Nanobody swaps against a plant SKP1-like protein

The target is an SKP1-like protein from Mesangiospermae, the main group of flowering plants; the sequence may be one domain of it.

Target sequence: MASTSKKIMLRSSDGEAFEVEEAVAVESQTIKHMIEDDCADNEIPVPNVTSKILAKVLEYCKKHVDAAADKEKIPEDDLKVWDADFVKVDQNTLFDLILAANYLNIKSLLDLTCQTVAEMIKGKTPEEIRKTFNIKNDFTPEEEEEVRRENQWAFE
Starting nanobody (VHH), numbered sequentially along the chain: QVQLVETGGGLVQAGGSLRLSCVASGGTSSIFAMGWFRQAPGKERDFVAGIRVVDGSTYYQDSVKGRFTISRDNAKNTVYLQMNSLKPEDTAVYYCKALVLNPRSPGLFDGVWGRGTLVTVSS

Backbone model:
């Protein structure tokens, strides 16, 4: 008897193939729509997401699918601890996860990574944020003041 | 690409109330925060109230605290501004703004503005 689960083949931007359960793949709304449009007969390319980052994204999705399937084995509090550890990564990896979660439209991962950013920038000025993330300042003095006036409330 | 549409503006007598709505569409999962600003004739655009999407924290300009309430319906990607005890000095065009997290942006965030909705408070 053939397997009761369907596998989806994904290809990262740097060419690595990943075979995953359909249940894991459809945590991405982007991939889900491609499957619904019959674009999944072969592999689904995932441009703009390297193999390193795609592996982490799929690990997250797998953990959350497994937790939803058996809440006694993976209680909600344990999943929160796992998520907290999952985002203990260097800043470049965190940004790559944010970009990947946005491209792949994985709401829970984007929420988790955005919450992580929120904690890192709490109480910082726009200049302090730029220093924290090593972002070059391309703003004129007038643009800088406008950014401070319009955005600082969100960082408090 | 995130787009914002405001509704609910109009003419109201002093002491009255209005409820503004801002509906977000197009890639809304990356919205970090949403807020309301207002611009009276001849004045700069001023912050009114904001809500941080990730944790629901709310913030108010002192002049509206206690009179205005910001809230969000997560399921509809809609932010509301309930404006009570309105005064003539509240007359302005009210704009909705979203802060969209973008690691490639030089400021880490892109600001997206709605077209605005006019609120006129008569004495």
């Amino acid at each position: 008897m053939a397997s009761t689960s369907k596998k989806i083949m994904l290809r990262s931007s740097d060419g690595e193939a990943f075979e995953v359960e359909e249940a894991v793949a459809v945590e991405s709304q982007t991939i889900k729509h491609m499957i619904e449009d019959d674009c999944a007969d072969n592999e689904i390319p995932v441009p703009n997401v390297t193999s390193k980052i795609l592996a982490k994204v799929l690990e997250y999705c797998k953990k959350h699918v497994d937790a939803a399937a058996d809440k006694e084995k993976i209680p909600e509090d344990d999943l929160k601890v796992w998520d907290a550890d999952f985002v203990k990564v260097d800043q470049n990896t965190l940004f790559d996860l944010i970009l990947a979660a946005n491209y792949l439209n994985i709401k829970s991962l984007l929420d988790l990574t955005c919450q992580t950013v929120a904690e890192m920038i709490k109480g910082k000025t726009p200049e302090e944020i730029r220093k924290t993330f090593n972002i070059k300042n391309d703003f004129t003095p007038e643009e800088e003041e406008e950014v401070r006036r319009e955005n600082q409330w969100a960082f408090e | 690409q995130v787009q914002l549409v405001e509704t609910g503006g109009g003419l109201v007598q002093a002491g009255g109330s209005l409820r503004l709505s801002c509906v977000a569409s197009g890639g809304t999962s990356s919205i970090f925060a949403m807020g309301w600003f207002r611009q009276a004739p001849g004045k700069e655009r001023d912050f009114v109230a904001g809500i941080r999407v990730v944790d629901g924290s709310t913030y108010y300009q002192d002049s509206v605290k206690g009179r205005f309430t910001i809230s969000r319906d997560n399921a509809k990607n809609t932010v509301y501004l309930q404006m009570n005890s309105l005064k003539p000095e509240d007359t302005a065009v009210y704009y909705c703004k979203a802060l969209v997290l973008n690691p490639r942006s030089p400021g880490l965030f892109d600001g997206v503005w709605g077209r605005g909705t006019l609120v006129t408070v008569s004495s």

Every structure and outcome below was computed; no binding has been measured.

Trial 1 made two swaps, M34Q in CDR1 and G111H in CDR3. M34 had only grazed the target's W153, and G111 had no steady contact. The pair was predicted to be helpful and entered the working design. Q34 still only grazed W153, while H111 gained a hydrogen bond to the target's N151. That new polar contact may explain the gain, though the swaps were not separated.

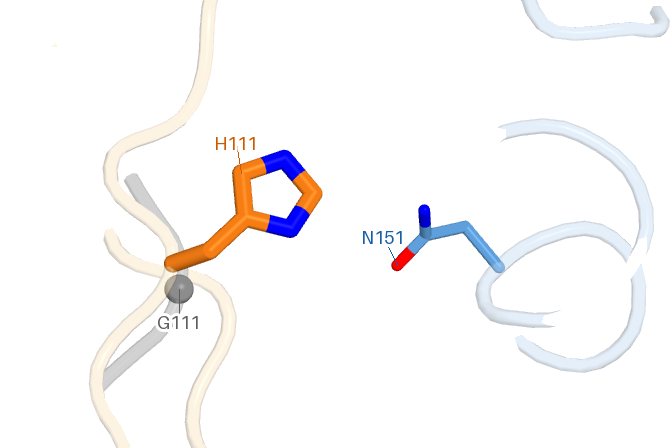
Close-up of G111H beside the target's N151, with the old side chain in gray, the new one in orange and the target in blue. Only one of the repeated predictions is pictured each time, with dashes for its possible hydrogen bonds; the text counts only contacts that most of the models share.

Trial 2 combined F32E in CDR1 with L99Q and L108R in CDR3. In the working design, F32 lay against the target's A118, I121 and F155, L99 touched F155, and L108 sat against F95 and F133. The triple scored far below the working design, which stayed unchanged. The model could not place the variant reliably, so its new contacts are unknown. Putting charged or polar groups among greasy residues probably hurt, but the share of each swap is unclear.

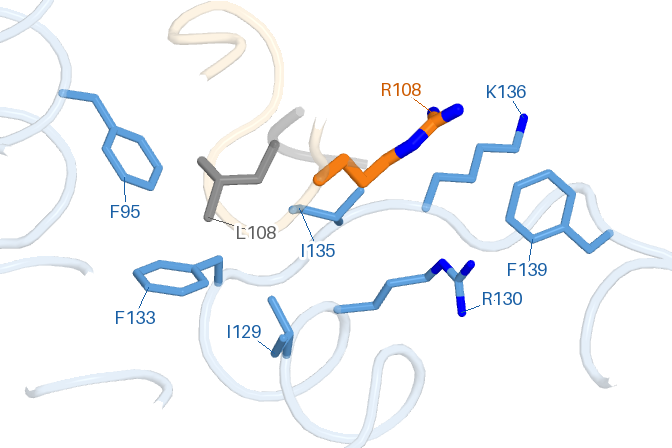
Close-up of L108R laid onto the earlier design's pose, near the target's F95, F133 and I135.

Trial 3 paired Q34M, a return to the starting residue, with R104Y in CDR3. Q34 grazed the target's W153, and R104 rested on the target's L99. Together the swaps were expected to hurt, and neither was kept. M34 and Y104 touched the same target residues as before, but the binder's own L99 lost its contact with the target's F155. That loss may have contributed; the swapped positions themselves show no clear reason.

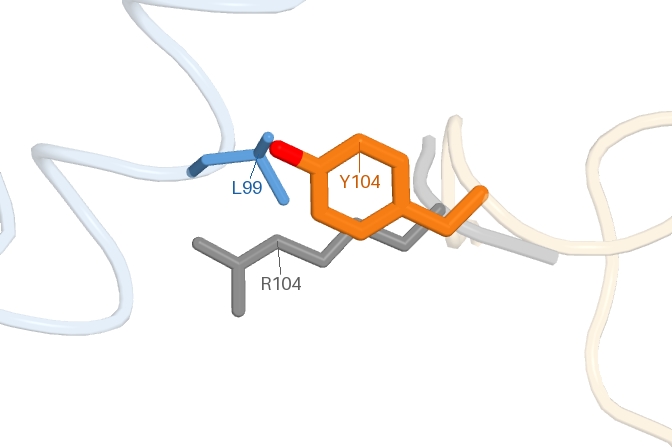
Close-up of R104Y beside the target's L99.

Trial 4 tested S105M alone, at a CDR3 position with no steady target contact. It scored below the working design and was dropped. M105 made no steady contact either. Elsewhere, the binder's L99 again lost the target's F155, and R52 came close to the target's K122. Two positive charges near each other are unfavorable, which may be part of the reason.

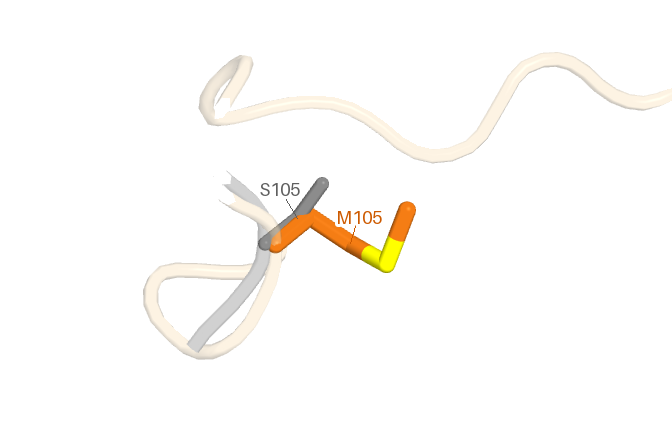
Close-up of S105M, with no target residue close enough to be drawn.

Trial 5 was another single swap, F109S in CDR3. F109 had sat against the target's I121 and F155. The change was predicted to be very harmful, and F109 stayed. No dependable pose came back for the variant. Serine is small and polar, so it probably could not replace the broad greasy surface of phenylalanine.

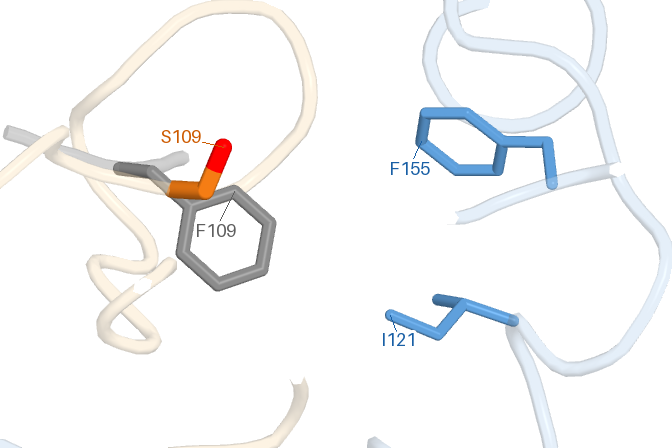
Close-up of F109S near the target's I121 and F155.

Trial 6 changed three CDR3 residues: L99D, P103Y and G107R. L99 had touched the target's F155, P103 had nestled among F95, I98 and L99 of the target, and G107 had lightly met I135. The triple scored far below the working design and was set aside. Its pose was too uncertain to read contacts from. An acidic group in place of L99, facing an aromatic ring, is one likely problem, but the trial cannot apportion blame.

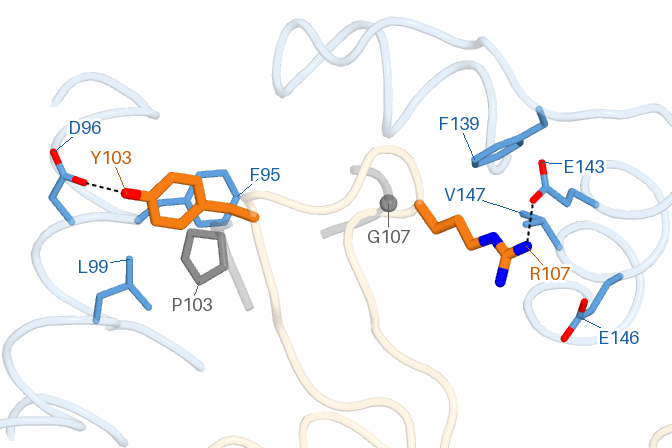
Close-up of P103Y and G107R near the target's F95, L99 and V147.

Trial 7 made one swap, S30Y in CDR1. S30 had a hydrogen bond to the target's N102. The larger residue was expected to help, and Y30 joined the working design. It reached the target's C114, Q115 and A118 and formed a hydrogen bond to Q115. Nearby, T28 gained a backbone hydrogen bond to N102, a side-chain one to N105 and contact with K107, while S29 and L101 gave up some contacts. Tyrosine offers both an aromatic surface and a polar hydroxyl, which plausibly suits this mixed patch.

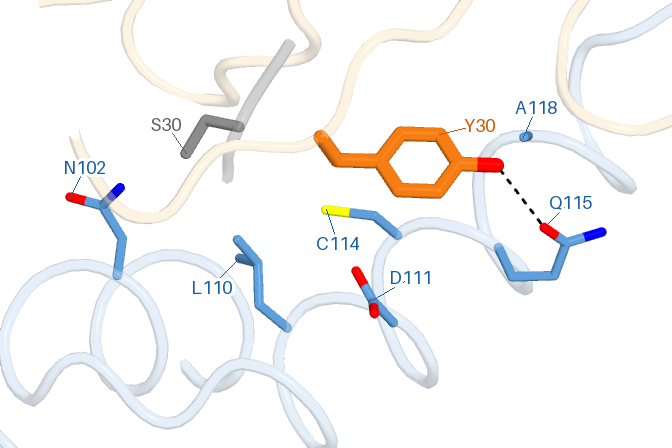
Close-up of S30Y near the target's C114, Q115 and A118.

Trial 8 brought together Y30G in CDR1 and V54L in CDR2. Y30 held the contacts just described, and V54 touched the target's A118, E119 and K122. The working design scored above this pair and was retained. G30 only skimmed L110 and C114, while L54 met Q115 and A118 but lost E119 and K122. Removing the tyrosine side chain probably cost contact, though V54L may also have played a part.

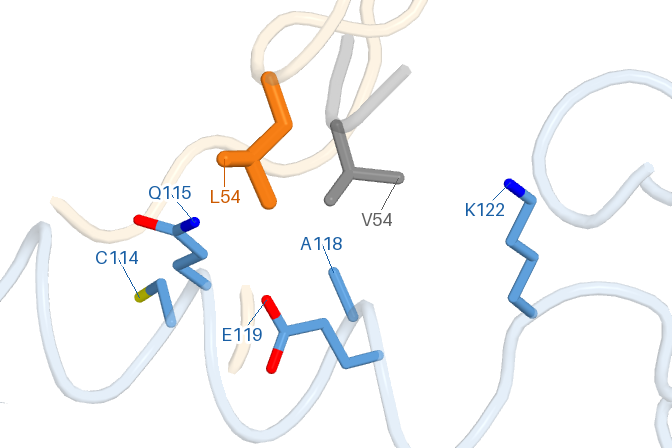
Close-up of V54L near the target's Q115, A118, E119 and K122.

Trial 9 used milder replacements: F32H, L99I and L108V. F32 lay against the target's A118, I121, A154 and F155; L99 met N151 and F155; L108 met F95, F133 and I135. The combination was predicted to be strongly harmful and went no further. H32 bonded to the backbone of A154 and kept F155, but lost A118 and I121. I99 and V108 kept their old contacts, and I99 added W153. T28 lost its hydrogen bonds to N102 and N105. Histidine's smaller, more polar ring may suit the greasy site at 32 less well, but the trial does not isolate it.

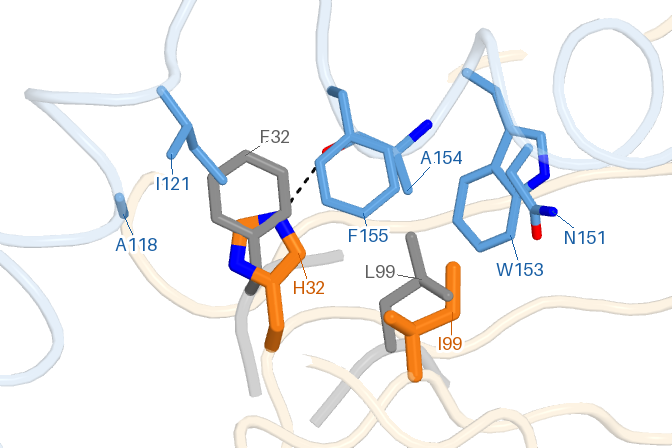
Close-up of F32H and L99I near the target's A118, I121, W153 and F155.

Trial 10 joined two neighboring CDR3 swaps, R104Y and S105M. R104 still touched the target's L99, and S105 still had no steady contact. The pair scored far below the working design, which did not change. Y104 kept L99, and M105 found nothing steady. T28 lost both hydrogen bonds and its contact with K107, but why changes at 104 and 105 would do this is not evident.

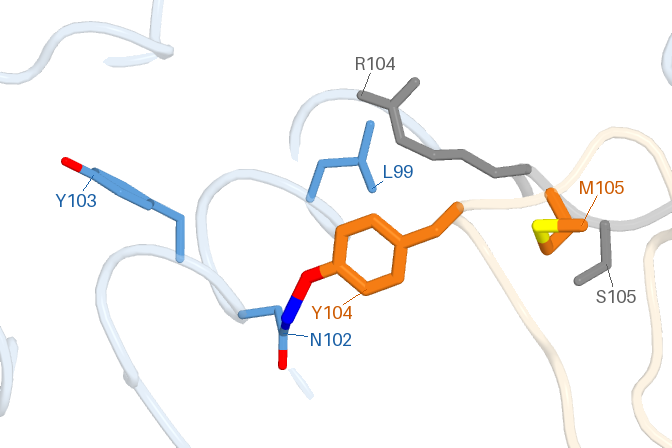
Close-up of R104Y and S105M near the target's L99 and N102.

Trial 11 altered CDR2 at three places: G50E, I51T and V54I. G50 and I51 had only brushed the target's W153, while V54 touched A118, E119 and K122. This set was expected to hurt and was not carried forward. E50 gained contact with W153 and A154 and a hydrogen bond to A154's backbone, but R52 lost its own bond to that backbone. I54 picked up Q115 and lost K122. These mixed changes do not settle the cause.

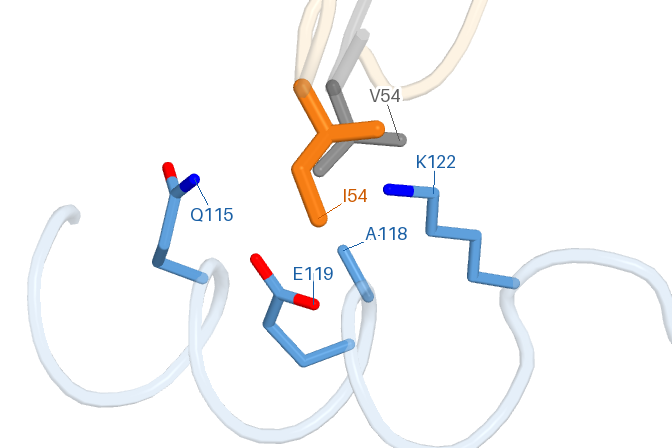
Close-up of V54I near the target's Q115, A118, E119 and K122.

Trial 12 tried R104Y by itself. R104 rested on the target's L99. On its own, the swap was predicted to be very harmful, and R104 stayed. Y104 touched L99 just as arginine had, so that contact does not explain the drop. T28 lost its hydrogen bond to N105 and its contacts with K107 and L110. The missing positive charge may matter, but that is only a possibility.

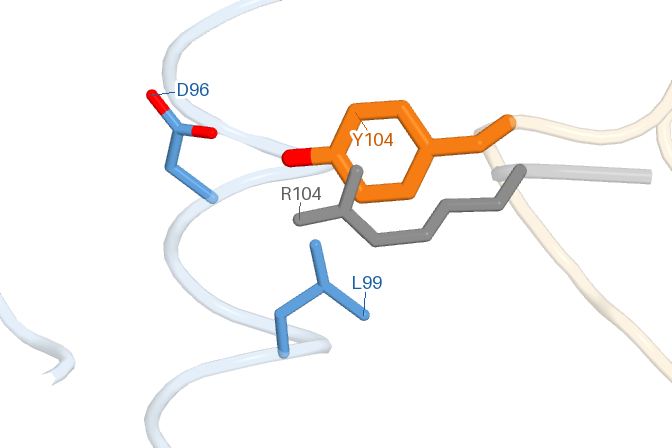
Close-up of R104Y near the target's D96 and L99.

Trial 13 put together S29F and F32V in CDR1 with L108K in CDR3. S29 had lightly met the target's N102 and L110; F32 and L108 held their greasy contacts. The triple scored far below the working design and was discarded. Its placement was not trustworthy enough to list contacts. A charged lysine among F95, F133 and I135 probably hurt, as might the smaller valine at 32, but neither was tested alone.

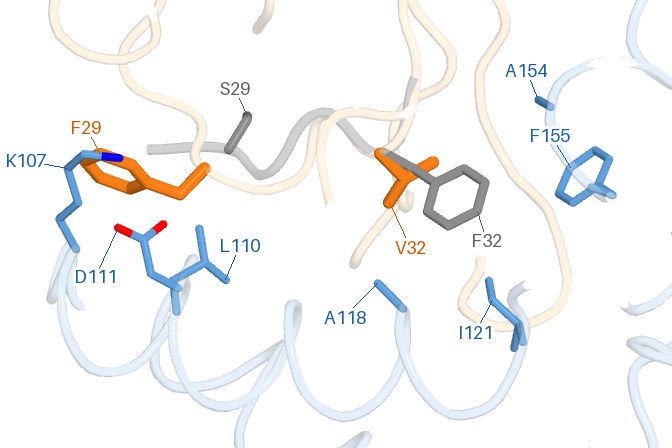
Close-up of S29F and F32V laid onto the earlier design's pose, near the target's L110, A118, I121 and F155.

Trial 14 included Y30F, V54N and S105N. Y30 had its hydrogen bond to the target's Q115, V54 touched A118, E119 and K122, and S105 had no steady contact. The three together were expected to hurt, so the working design stood. F30 shifted to I98, N102, L110 and C114, N54 kept only A118, and N105 remained without steady contact. Phenylalanine lacks the hydroxyl that tyrosine can use for hydrogen bonding, a plausible but unisolated cost.

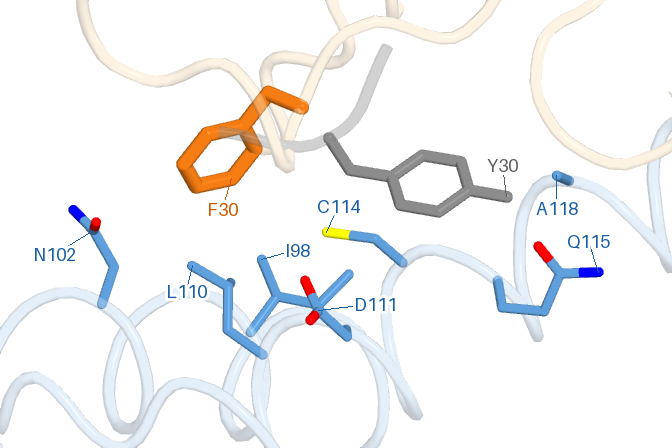
Close-up of Y30F near the target's L110, C114, Q115 and A118.

Trial 15 comprised S29I and A33G in CDR1 and I51V in CDR2. S29 lightly met the target's N102 and L110, A33 sat against W153, and I51 brushed W153. The set scored below the working design and was rejected. I29 had no steady contact, G33 and V51 only grazed W153, and T28 lost its hydrogen bonds. Glycine's missing side chain may have weakened the W153 contact, though the other swaps cloud the picture.

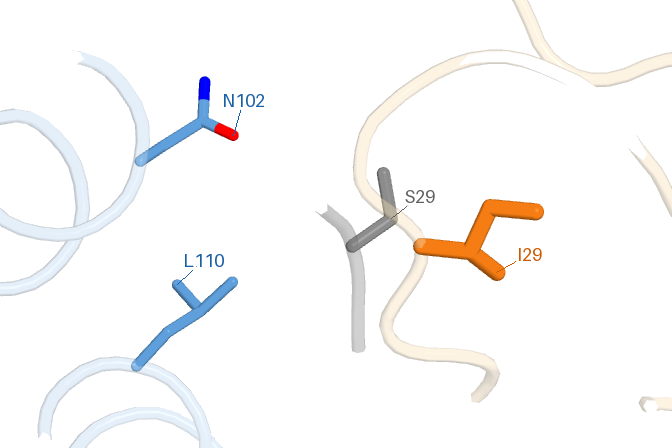
Close-up of S29I near the target's N102 and L110.

Trial 16 exchanged T28I in CDR1 and V54Y and Y59T in CDR2. T28 had hydrogen bonds to the target's N102 and N105 and touched K107 and L110. V54 met A118, E119 and K122, and Y59 lay against W153. The trio was predicted to be helpful and entered the working design. I28 kept the backbone bond to N102 and its contacts, losing only the bond to N105. Y54 kept V54's contacts and added Q115; T59 merely grazed W153 and E156. The larger tyrosine at 54 may account for some of the gain, but the three were not separated.

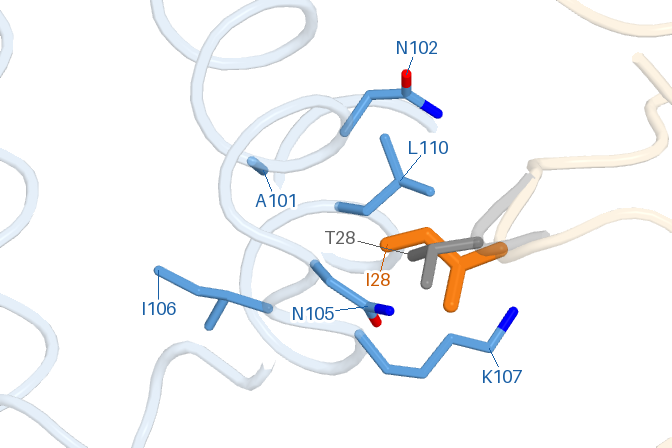
Close-up of T28I near the target's N102, N105, K107 and L110.

Trial 17 grouped I28T, a reversal, with L99K and L108G. I28 held the contacts just described, L99 met the target's N151 and F155, and L108 met F95, I129, F133 and I135. The group scored far below the working design, which was kept. No reliable pose was available. Lysine's charge at 99 and the lost side chain at 108 are likely contributors, but their effects cannot be divided.

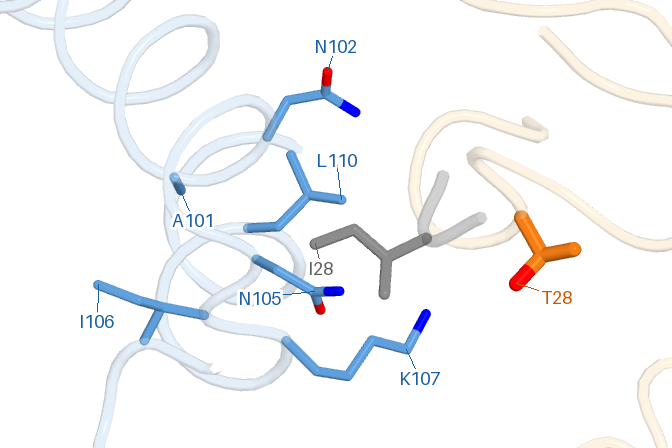
Close-up of I28T laid onto the earlier design's pose, near the target's N102, N105, K107 and L110.

The best design overall was therefore the one from trial 16, carrying T28I, S30Y, M34Q, V54Y, Y59T and G111H. It was predicted to be far better than the start.

Final nanobody sequence: QVQLVETGGGLVQAGGSLRLSCVASGGISYIFAQGWFRQAPGKERDFVAGIRVYDGSTTYQDSVKGRFTISRDNAKNTVYLQMNSLKPEDTAVYYCKALVLNPRSPGLFDHVWGRGTLVTVSS

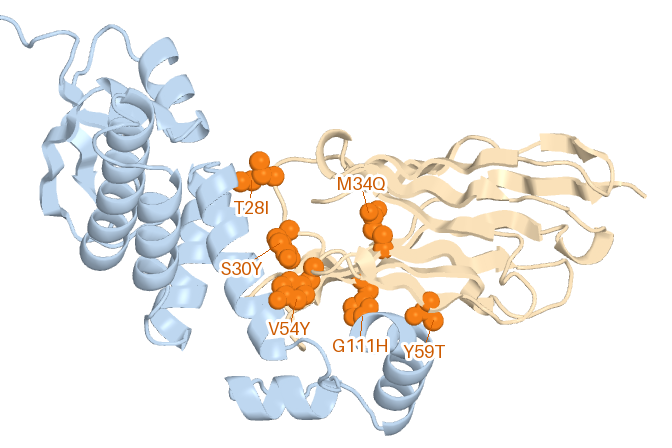
The whole final complex, with the target in pale blue, the binder in pale orange and the side chains that differ from the start as orange spheres.

For this target, the predictions favor a greasy CDR3 centered on L99, P103, L108 and F109, with F32 from CDR1 beside it. F109 has the clearest support, since serine alone was predicted to be very harmful. At 32, 99 and 108, every replacement tried came in a losing group, so keeping phenylalanine, leucine and leucine is sensible but not proven position by position. Charged side chains there look especially risky.

Around the target's C114, Q115 and A118, the predictions favor tyrosine at 30, which helped as a single swap. Tyrosine at 54 also looks suitable, though it arrived with T28I and Y59T. Near the target's C-terminal end, H111 bonds to N151, K97 pairs its positive charge with E150, and A33, F37 and F47 touch W153; K97, F37 and F47 were never varied. R104 is best left alone: tyrosine kept its contact yet still scored far lower. S105 also merits caution, because methionine hurt there even without a steady contact to lose.